# A minibinder against a VapC45 PIN-like domain

The starting design is an 87-residue minibinder, modelled against a VapC45 PIN-like domain-containing protein from Alphaproteobacteria. All structures and binding effects here are computed estimates, and none has been tested experimentally.

Target sequence: MKVMVDNDLPPRLARVLHIIFEDEGDEIVALRDKFGRANLKDEEWIRELATEGRWAVLSADKRIAKQRPSRELFIGAGLVGFFFPPSLQKQALYRQAARVISLWPDIRDQVRLNANGCFEMPSKGRRFRQIGR

Starting binder: QKSIKERIETLKLYYKIAAALVEDAEEELKALREELKKDAKKMTKKEKKKIKKEIRELEEMLNQAEAVKVFAAALIEIMKKKKKKKQ

Folding the sequences together gives this model.
């Protein structure tokens, strides 16, 4: 599974996840590390990931999923997105990392079962909610 | 190239991650075990099997997170002693 962590999440989160999950065949990269710069607009990186295919995205910016034009662009690109709830976005890196690690099997299942979609990560439990359905 | 101080800081990060995983797993296990006790008669056989599987998976993750927490703490102590000897 290939996962990109976008700019509104700490790049160190991507590095932590990659260290933990690379042995399982997963690849996790921060947007700034993948593209060599941090100042890409959402449309730019969405198109680039669509060209490569088979990417999932971790983000805290739910506007991508909630606003119809950006959601349609994201879904049309064949991306599966996982969006932090507000409570998790405000937490320290180690709390964010722990929550993502705990949910990793469920994230992998969503990526396997869905060709695209925008999903909100649960603050508690293991049930993902699809955004914009 | 990482210094001894940077290595200790990295180990502390992994200790905190493991401790948070333990906390979250214990909380979720408590909730699942309570659900199984309270609602067993209302559940189908398949629903019970699913909850028991989730409990086993969380128990395994809890054991692994506890091991990582203990190991990271031990390595931090070893690295602190190594830093002291270099002075």
């Amino acid at each position: 599974m290939k996962v990109m962590v976008d700019n509104d999440l700490p790049p160190r989160l991507a590095r932590v996840l990659h260290i933990i999950f690379e042995d399982e065949g997963d690849e996790i990269v921060a947007l700034r590390d993948k593209f060599g710069r941090a100042n890409l607009k959402d449309e730019e990186w969405i198109r680039e990931l669509a060209t490569e295919g088979r990417w999932a995205v971790l983000s805290a910016d739910k506007r991508i999923a909630k606003q119809r034009p950006s959601r349609e662009l994201f879904i049309g690109a064949g991306l599966v997105g996982f969006f932090f709830p507000p409570s998790l976005q405000k937490q320290a890196l180690y709390r964010q990392a722990a929550r993502v690690i705990s949910l990793w099997p469920d994230i992998r299942d969503q990526v396997r079962l869905n060709a695209n979609g925008c999903f909100e990560m649960p603050s508690k439990g293991r049930r993902f909610r699809q955004i914009g359905r | 190239q990482k210094s001894i101080k940077e290595r200790i800081e990295t180990l502390k990060l992994y200790y905190k991650i493991a401790a948070a995983l333990v906390e979250d797993a214990e909380e979720e296990l408590k909730a699942l075990r309570e659900e199984l006790k309270k609602d067993a008669k209302k559940m189908t056989k398949k629903e019970k099997k699913k909850i028991k599987k989730e409990i086993r998976e969380l128990e395994e993750m809890l054991n692994q997170a506890e091991a990582v927490k203990v190991f990271a703490a031990a390595l931090i102590e070893i690295m602190k002693k190594k830093k002291k000897k270099k002075q």

Binder helix 1 lies along a target helix that includes L93 through S102. Binder L13 rests against target R12, L93 and Y94, and binder K16, I17, A20 and L21 continue the strip along the helix. Binder E23 and E28 form salt bridges with target R95 and R126, respectively. From binder helix 2, M61 reaches target S102.

Each round mutates the baseline, meaning the best design so far, and is compared with it.

## Helix 2 and the middle of helix 1

Round 1. Binder E57, on helix 2, has no stable contact with the target. What does E57->N do?

Result: Computed binding goes up sharply, and N57 enters the baseline. The asparagine has no stable partner either, so contacts do not explain the gain. Removing a negative charge may play a part.

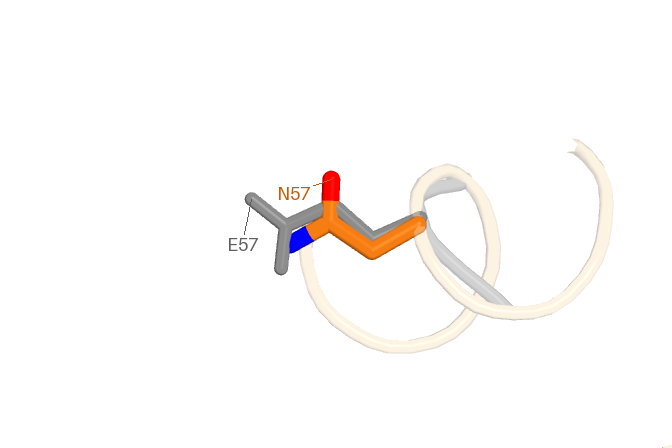
E57->N, with the old side chain gray and the new one orange; target residues, blue in these close-ups, are too distant to appear here. In every panel, a dashed line is a polar contact in that particular model; the discussion ignores those that don't recur across predictions.

Round 2. Binder L21, on helix 1, sits against target A98, I101 and S102. How does L21->V fare?

Result: It scores far below the baseline and is dropped. The binder can no longer be placed reliably on the target. Valine is shorter and branches nearer the backbone, so it probably cannot fill leucine's space.

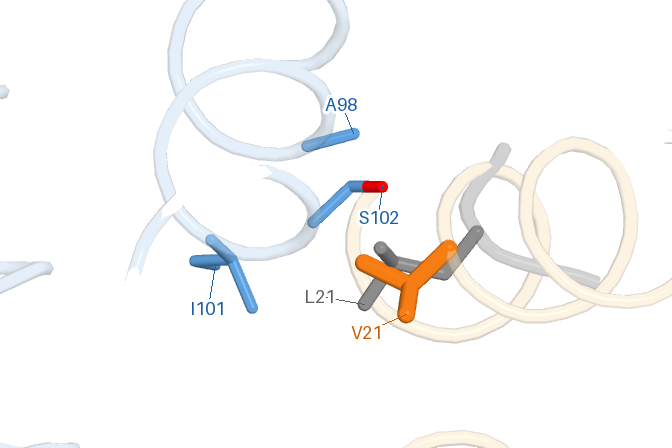
L21->V beside target A98, I101 and S102.

Round 3. Binder K16 lies against target Y94. What follows from K16->G?

Result: The mutation is predicted to be highly damaging, so K16 stays. No dependable bound arrangement emerges. Glycine removes the carbon chain that can cover a tyrosine ring and also tends to loosen helices; either could contribute.

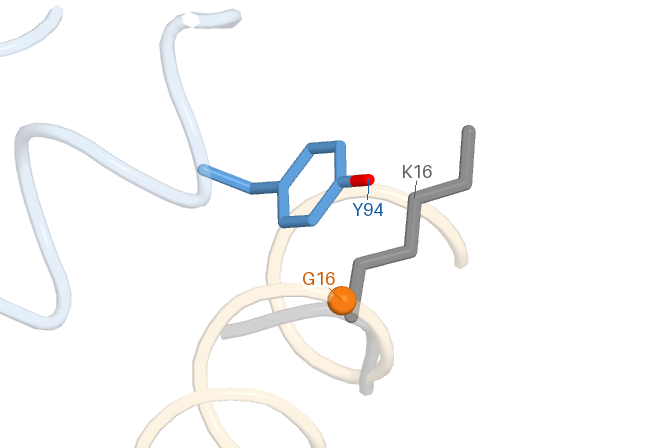
K16->G beside target Y94.

Round 4. Binder K50, on helix 2, is near another positive residue, target R127. What is the effect of K50->Q?

Result: The change is predicted to be neutral and is not kept. Glutamine removes the like-charge pairing without finding a partner, which suggests that the repulsion costs little.

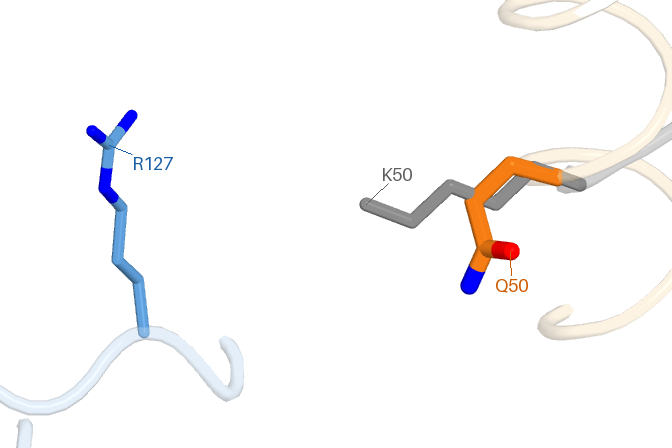
K50->Q with target R127.

Round 5. Binder I17 nestles among target Y94, A97 and A98. What happens with I17->V?

Result: Computed binding goes down steeply, and I17 remains. The binder's position becomes uncertain. Valine is only one carbon smaller, so the fit here appears to be exacting.

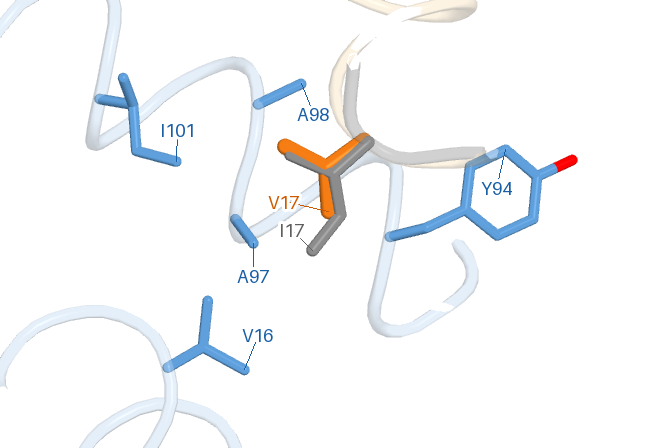
I17->V among target V16, Y94, A97, A98 and I101.

Round 6. Binder K16 and I17 both touch target Y94, and I17 also meets A97 and A98. What do K16->G and I17->A do together?

Result: The pair is computed to be strongly unfavorable and is discarded. There is no trustworthy bound model. Lost packing around Y94 is a plausible cause, though this round cannot divide the blame.

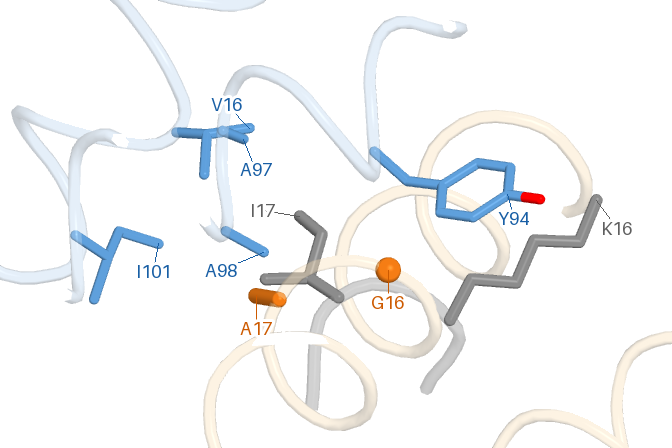
K16->G and I17->A with target V16, Y94, A97, A98 and I101.

## The flanks of the interface

Round 7. Binder Y14, on helix 1, only grazes target V16 and I19. How does Y14->L compare?

Result: It scores below the baseline, which keeps Y14. Leucine makes no lasting target contact, and binder L13 loses its packing against target R12. The larger ring may help seat this end of the helix.

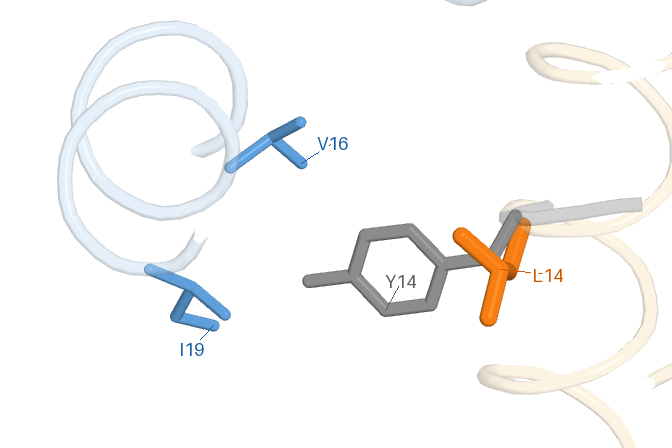
Y14->L near target V16 and I19.

Round 8. Binder E60, on helix 2, has no regular partner on the target. What comes of reversing its charge with E60->R?

Result: The mutation is predicted to be beneficial, and R60 joins N57 in the baseline. Arginine also lacks a regular partner, leaving the gain unexplained by contacts. Longer-range electrostatics is one possibility.

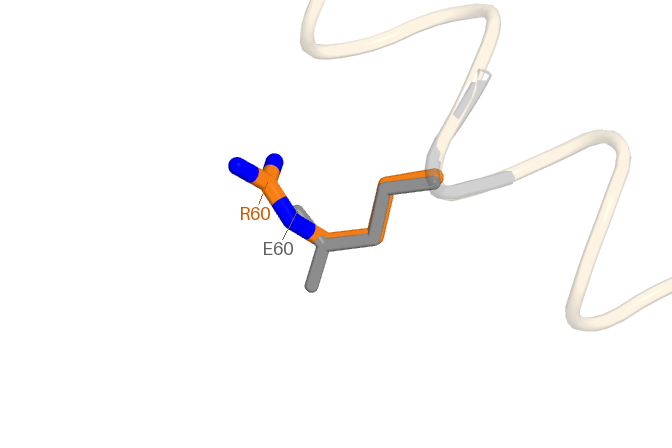
E60->R, with no target residue near enough to draw.

Round 9. Binder L21 contacts target A98, I101 and S102. What does L21->A do?

Result: It is predicted to be severely deleterious, and L21 is retained. The model finds no convincing placement for the binder. Like valine, alanine is probably too short to span this patch.

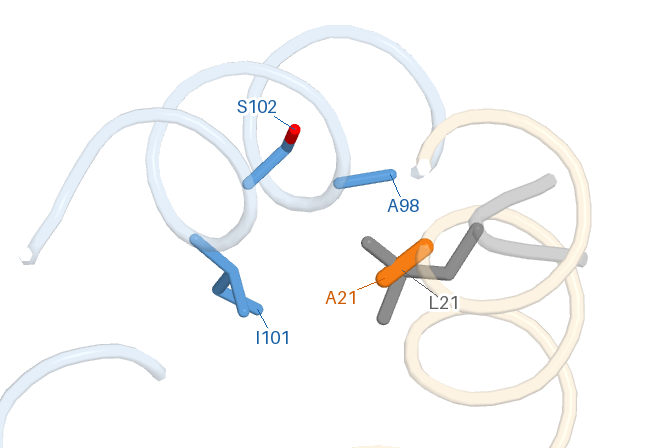
L21->A beside target A98, I101 and S102.

Round 10. Binder I8, on helix 1, makes no consistent target contact, while binder M61 leans on target S102. How do I8->L and M61->I fare together?

Result: The pair scores above the baseline, and both are carried forward. L8 still has no consistent contact, but I61 touches target P105 as well as S102. Elsewhere, binder E28 gains packing against target R126, binder K53 forms a salt bridge with target D109, and binder E54 comes near the like-charged target D106. Isoleucine may seat helix 2 better, although neither mutation is tested alone and so neither can take the credit.

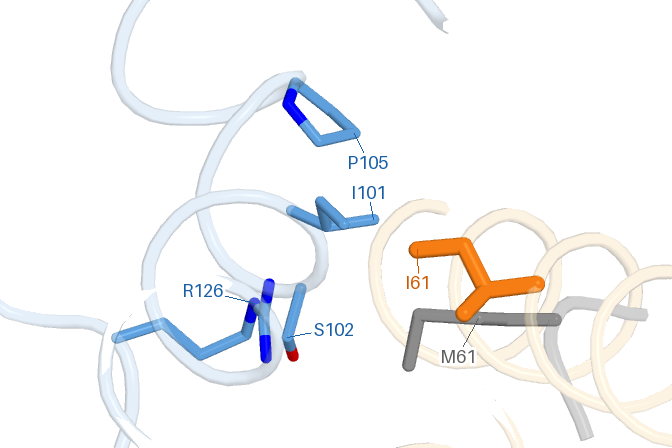
M61->I with target I101, S102, P105 and R126.

Round 11. In this baseline, binder Y14 rests against target V16. What does Y14->L do in the new setting?

Result: Computed binding goes down, so tyrosine stays. Leucine again makes no lasting target contact, which suggests that it lacks the reach of the aromatic ring.

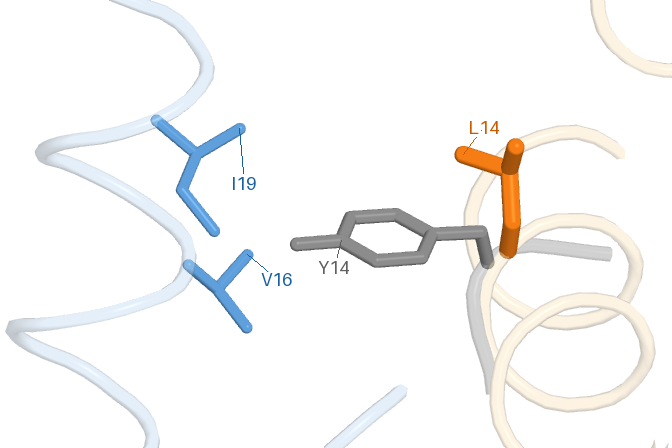
Y14->L with target V16 and I19.

Round 12. Binder Q64, on helix 2, has no settled contact with the target. What is the effect of Q64->K?

Result: The mutation is predicted to be tolerated, with no clear gain, and is not adopted. Lysine merely brushes target E24, perhaps too loosely for the opposite charges to matter.

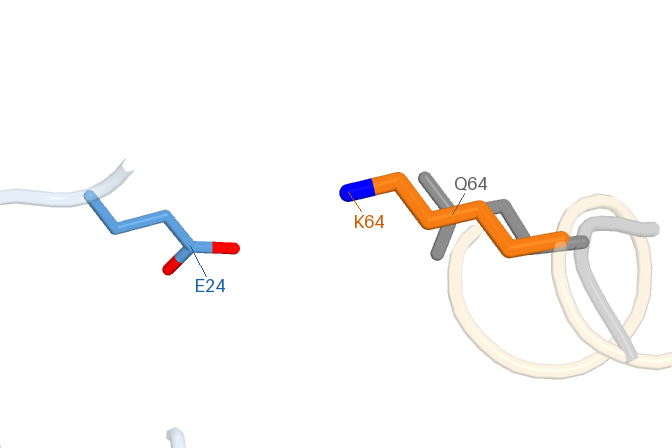
Q64->K near target E24.

## The nonpolar strip and the charged face of helix 2

Round 13. Binder L21 still lies across target A98, I101 and S102. How does L21->V fare in the current baseline?

Result: It is computed to be very unfavorable and is set aside. This time a bound structure can be read: V21 keeps A98 and I101 but loses S102. That supports the inference that this position needs leucine's length.

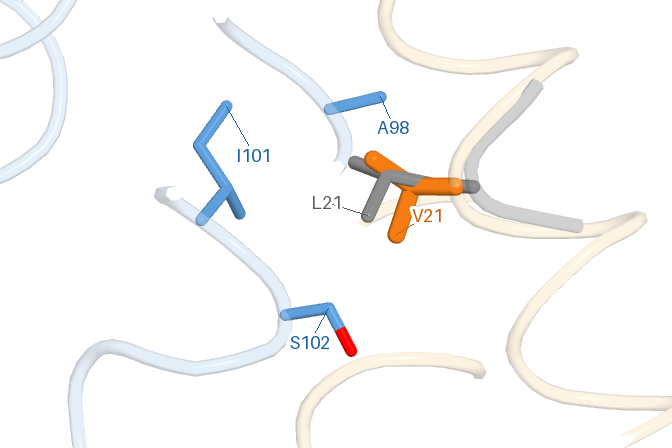
L21->V with target A98, I101 and S102.

Round 14. Binder I17 fits against target Y94, A97 and A98. What happens when I17->A is made alone?

Result: The design scores far below the baseline, which keeps I17. Its placement is unreliable even with binder K16 intact. Both smaller residues tried here probably leave a gap against the target helix.

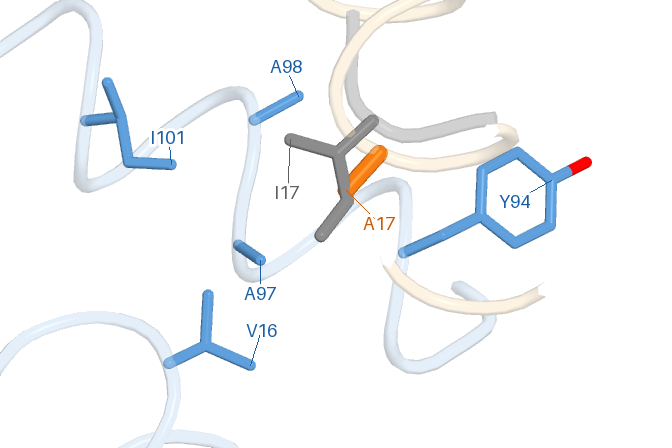
I17->A among target V16, Y94, A97, A98 and I101.

Round 15. Binder K53 forms a salt bridge with target D109 and lies near the positive target R112, while binder Q64 has no settled partner. What do K53->R and Q64->K do together?

Result: Computed binding is about unchanged, and neither mutation is kept. R53 only skims D109, and K64 makes no stable contact. Since Q64->K alone is also neutral, the salt bridge seems to add little overall, perhaps because repulsion from R112 offsets it.

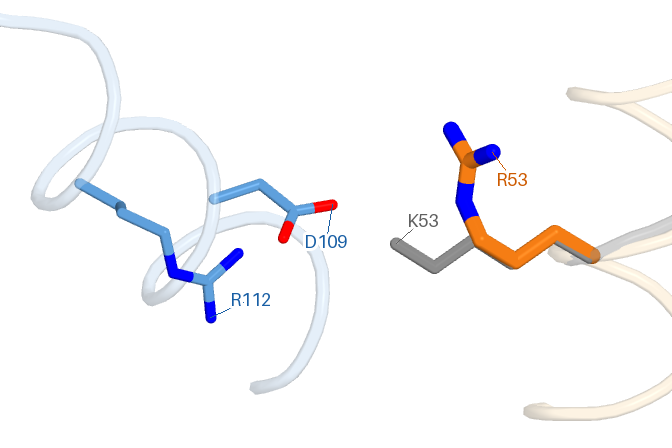
K53->R with target D109 and R112.

Round 16. Binder A20 sits against target Y94 and R95. What follows from A20->V?

Result: The mutation is predicted to be very damaging, so A20 remains. Valine touches target Y94 and A98 instead. The salt bridge from binder E23 to target R95 disappears, as does packing between binder L58 and target R126. The added bulk may push the binder out of its seat.

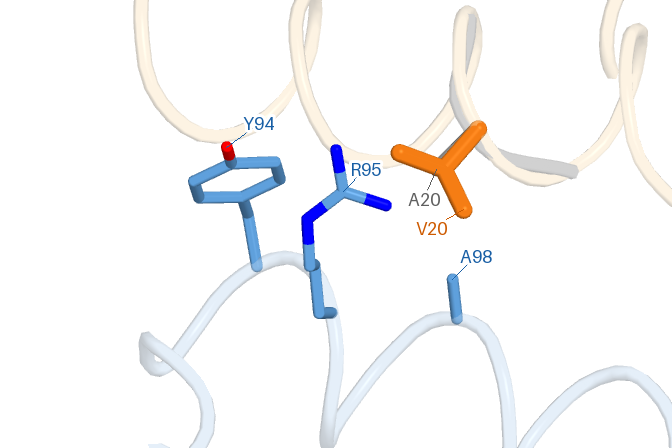
A20->V beside target Y94, R95 and A98.

Round 17. Binder E54 lies against target R126 and near the negative target D106. How does E54->L compare?

Result: Computed binding goes down by a wide margin, and E54 is retained. Leucine still touches R126 and removes the like-charge pairing, but other contacts vanish: binder E28 packing with target R126, binder K53 pairing with target D109, and binder N57 packing with target P105. Glutamate's charge may help position the arginine and, with it, the neighboring interface.

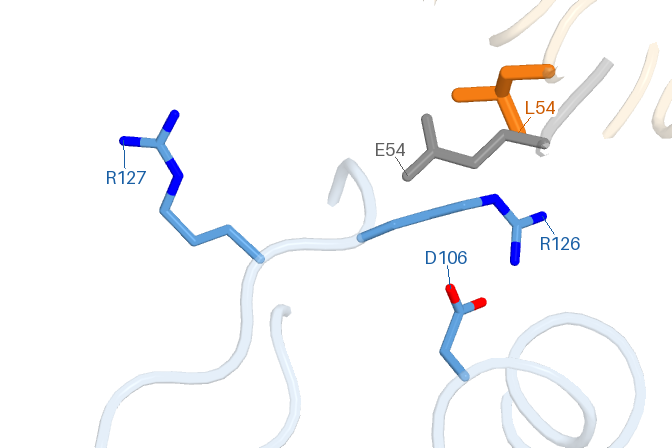
E54->L with target D106, R126 and R127.

## The whole interface

The best design is the one from round 10, carrying I8->L, E57->N, E60->R and M61->I. Its computed binding is far above that of the start, and its interface is predicted with confidence.

Final binder: QKSIKERLETLKLYYKIAAALVEDAEEELKALREELKKDAKKMTKKEKKKIKKEIRNLERILNQAEAVKVFAAALIEIMKKKKKKKQ

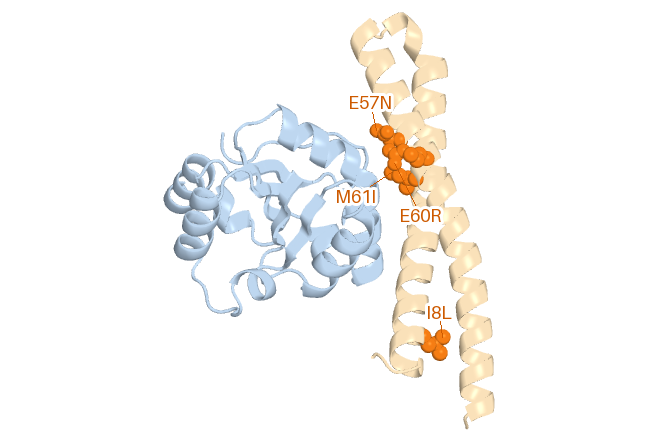
The final complex, with the target pale blue, the binder pale orange and the side chains that differ from the start shown as orange spheres.

The predictions favor a closely fitted strip on binder helix 1, facing target Y94 through S102. It calls for isoleucine at 17, leucine at 21 and a small alanine at 20, with K16 lying against target Y94 and the ring of Y14 reaching target V16. Binder L13 extends the packing, and T10 hydrogen-bonds to target R12. Acidic binder residues meet the target's arginines, E23 and D24 pairing with R95 and E28 with R126. These hydrogen-bonding and acidic positions, like L13, are never mutated, so their importance is untested.

On binder helix 2, the predictions favor keeping E54, which lies with L58 against target R126. They prefer asparagine to glutamate at 57, where the final model shows contact with target P105, and arginine to glutamate at 60, for reasons that remain unclear. Binder I61, against target S102 and P105, is favored in combination with L8. The changes tried at binder positions 50, 53 and 64 make little computed difference.

The mutations to avoid, by these predictions, are those that shorten binder 17 or 21, enlarge 20, put glycine at 16, or replace Y14 or E54 with leucine.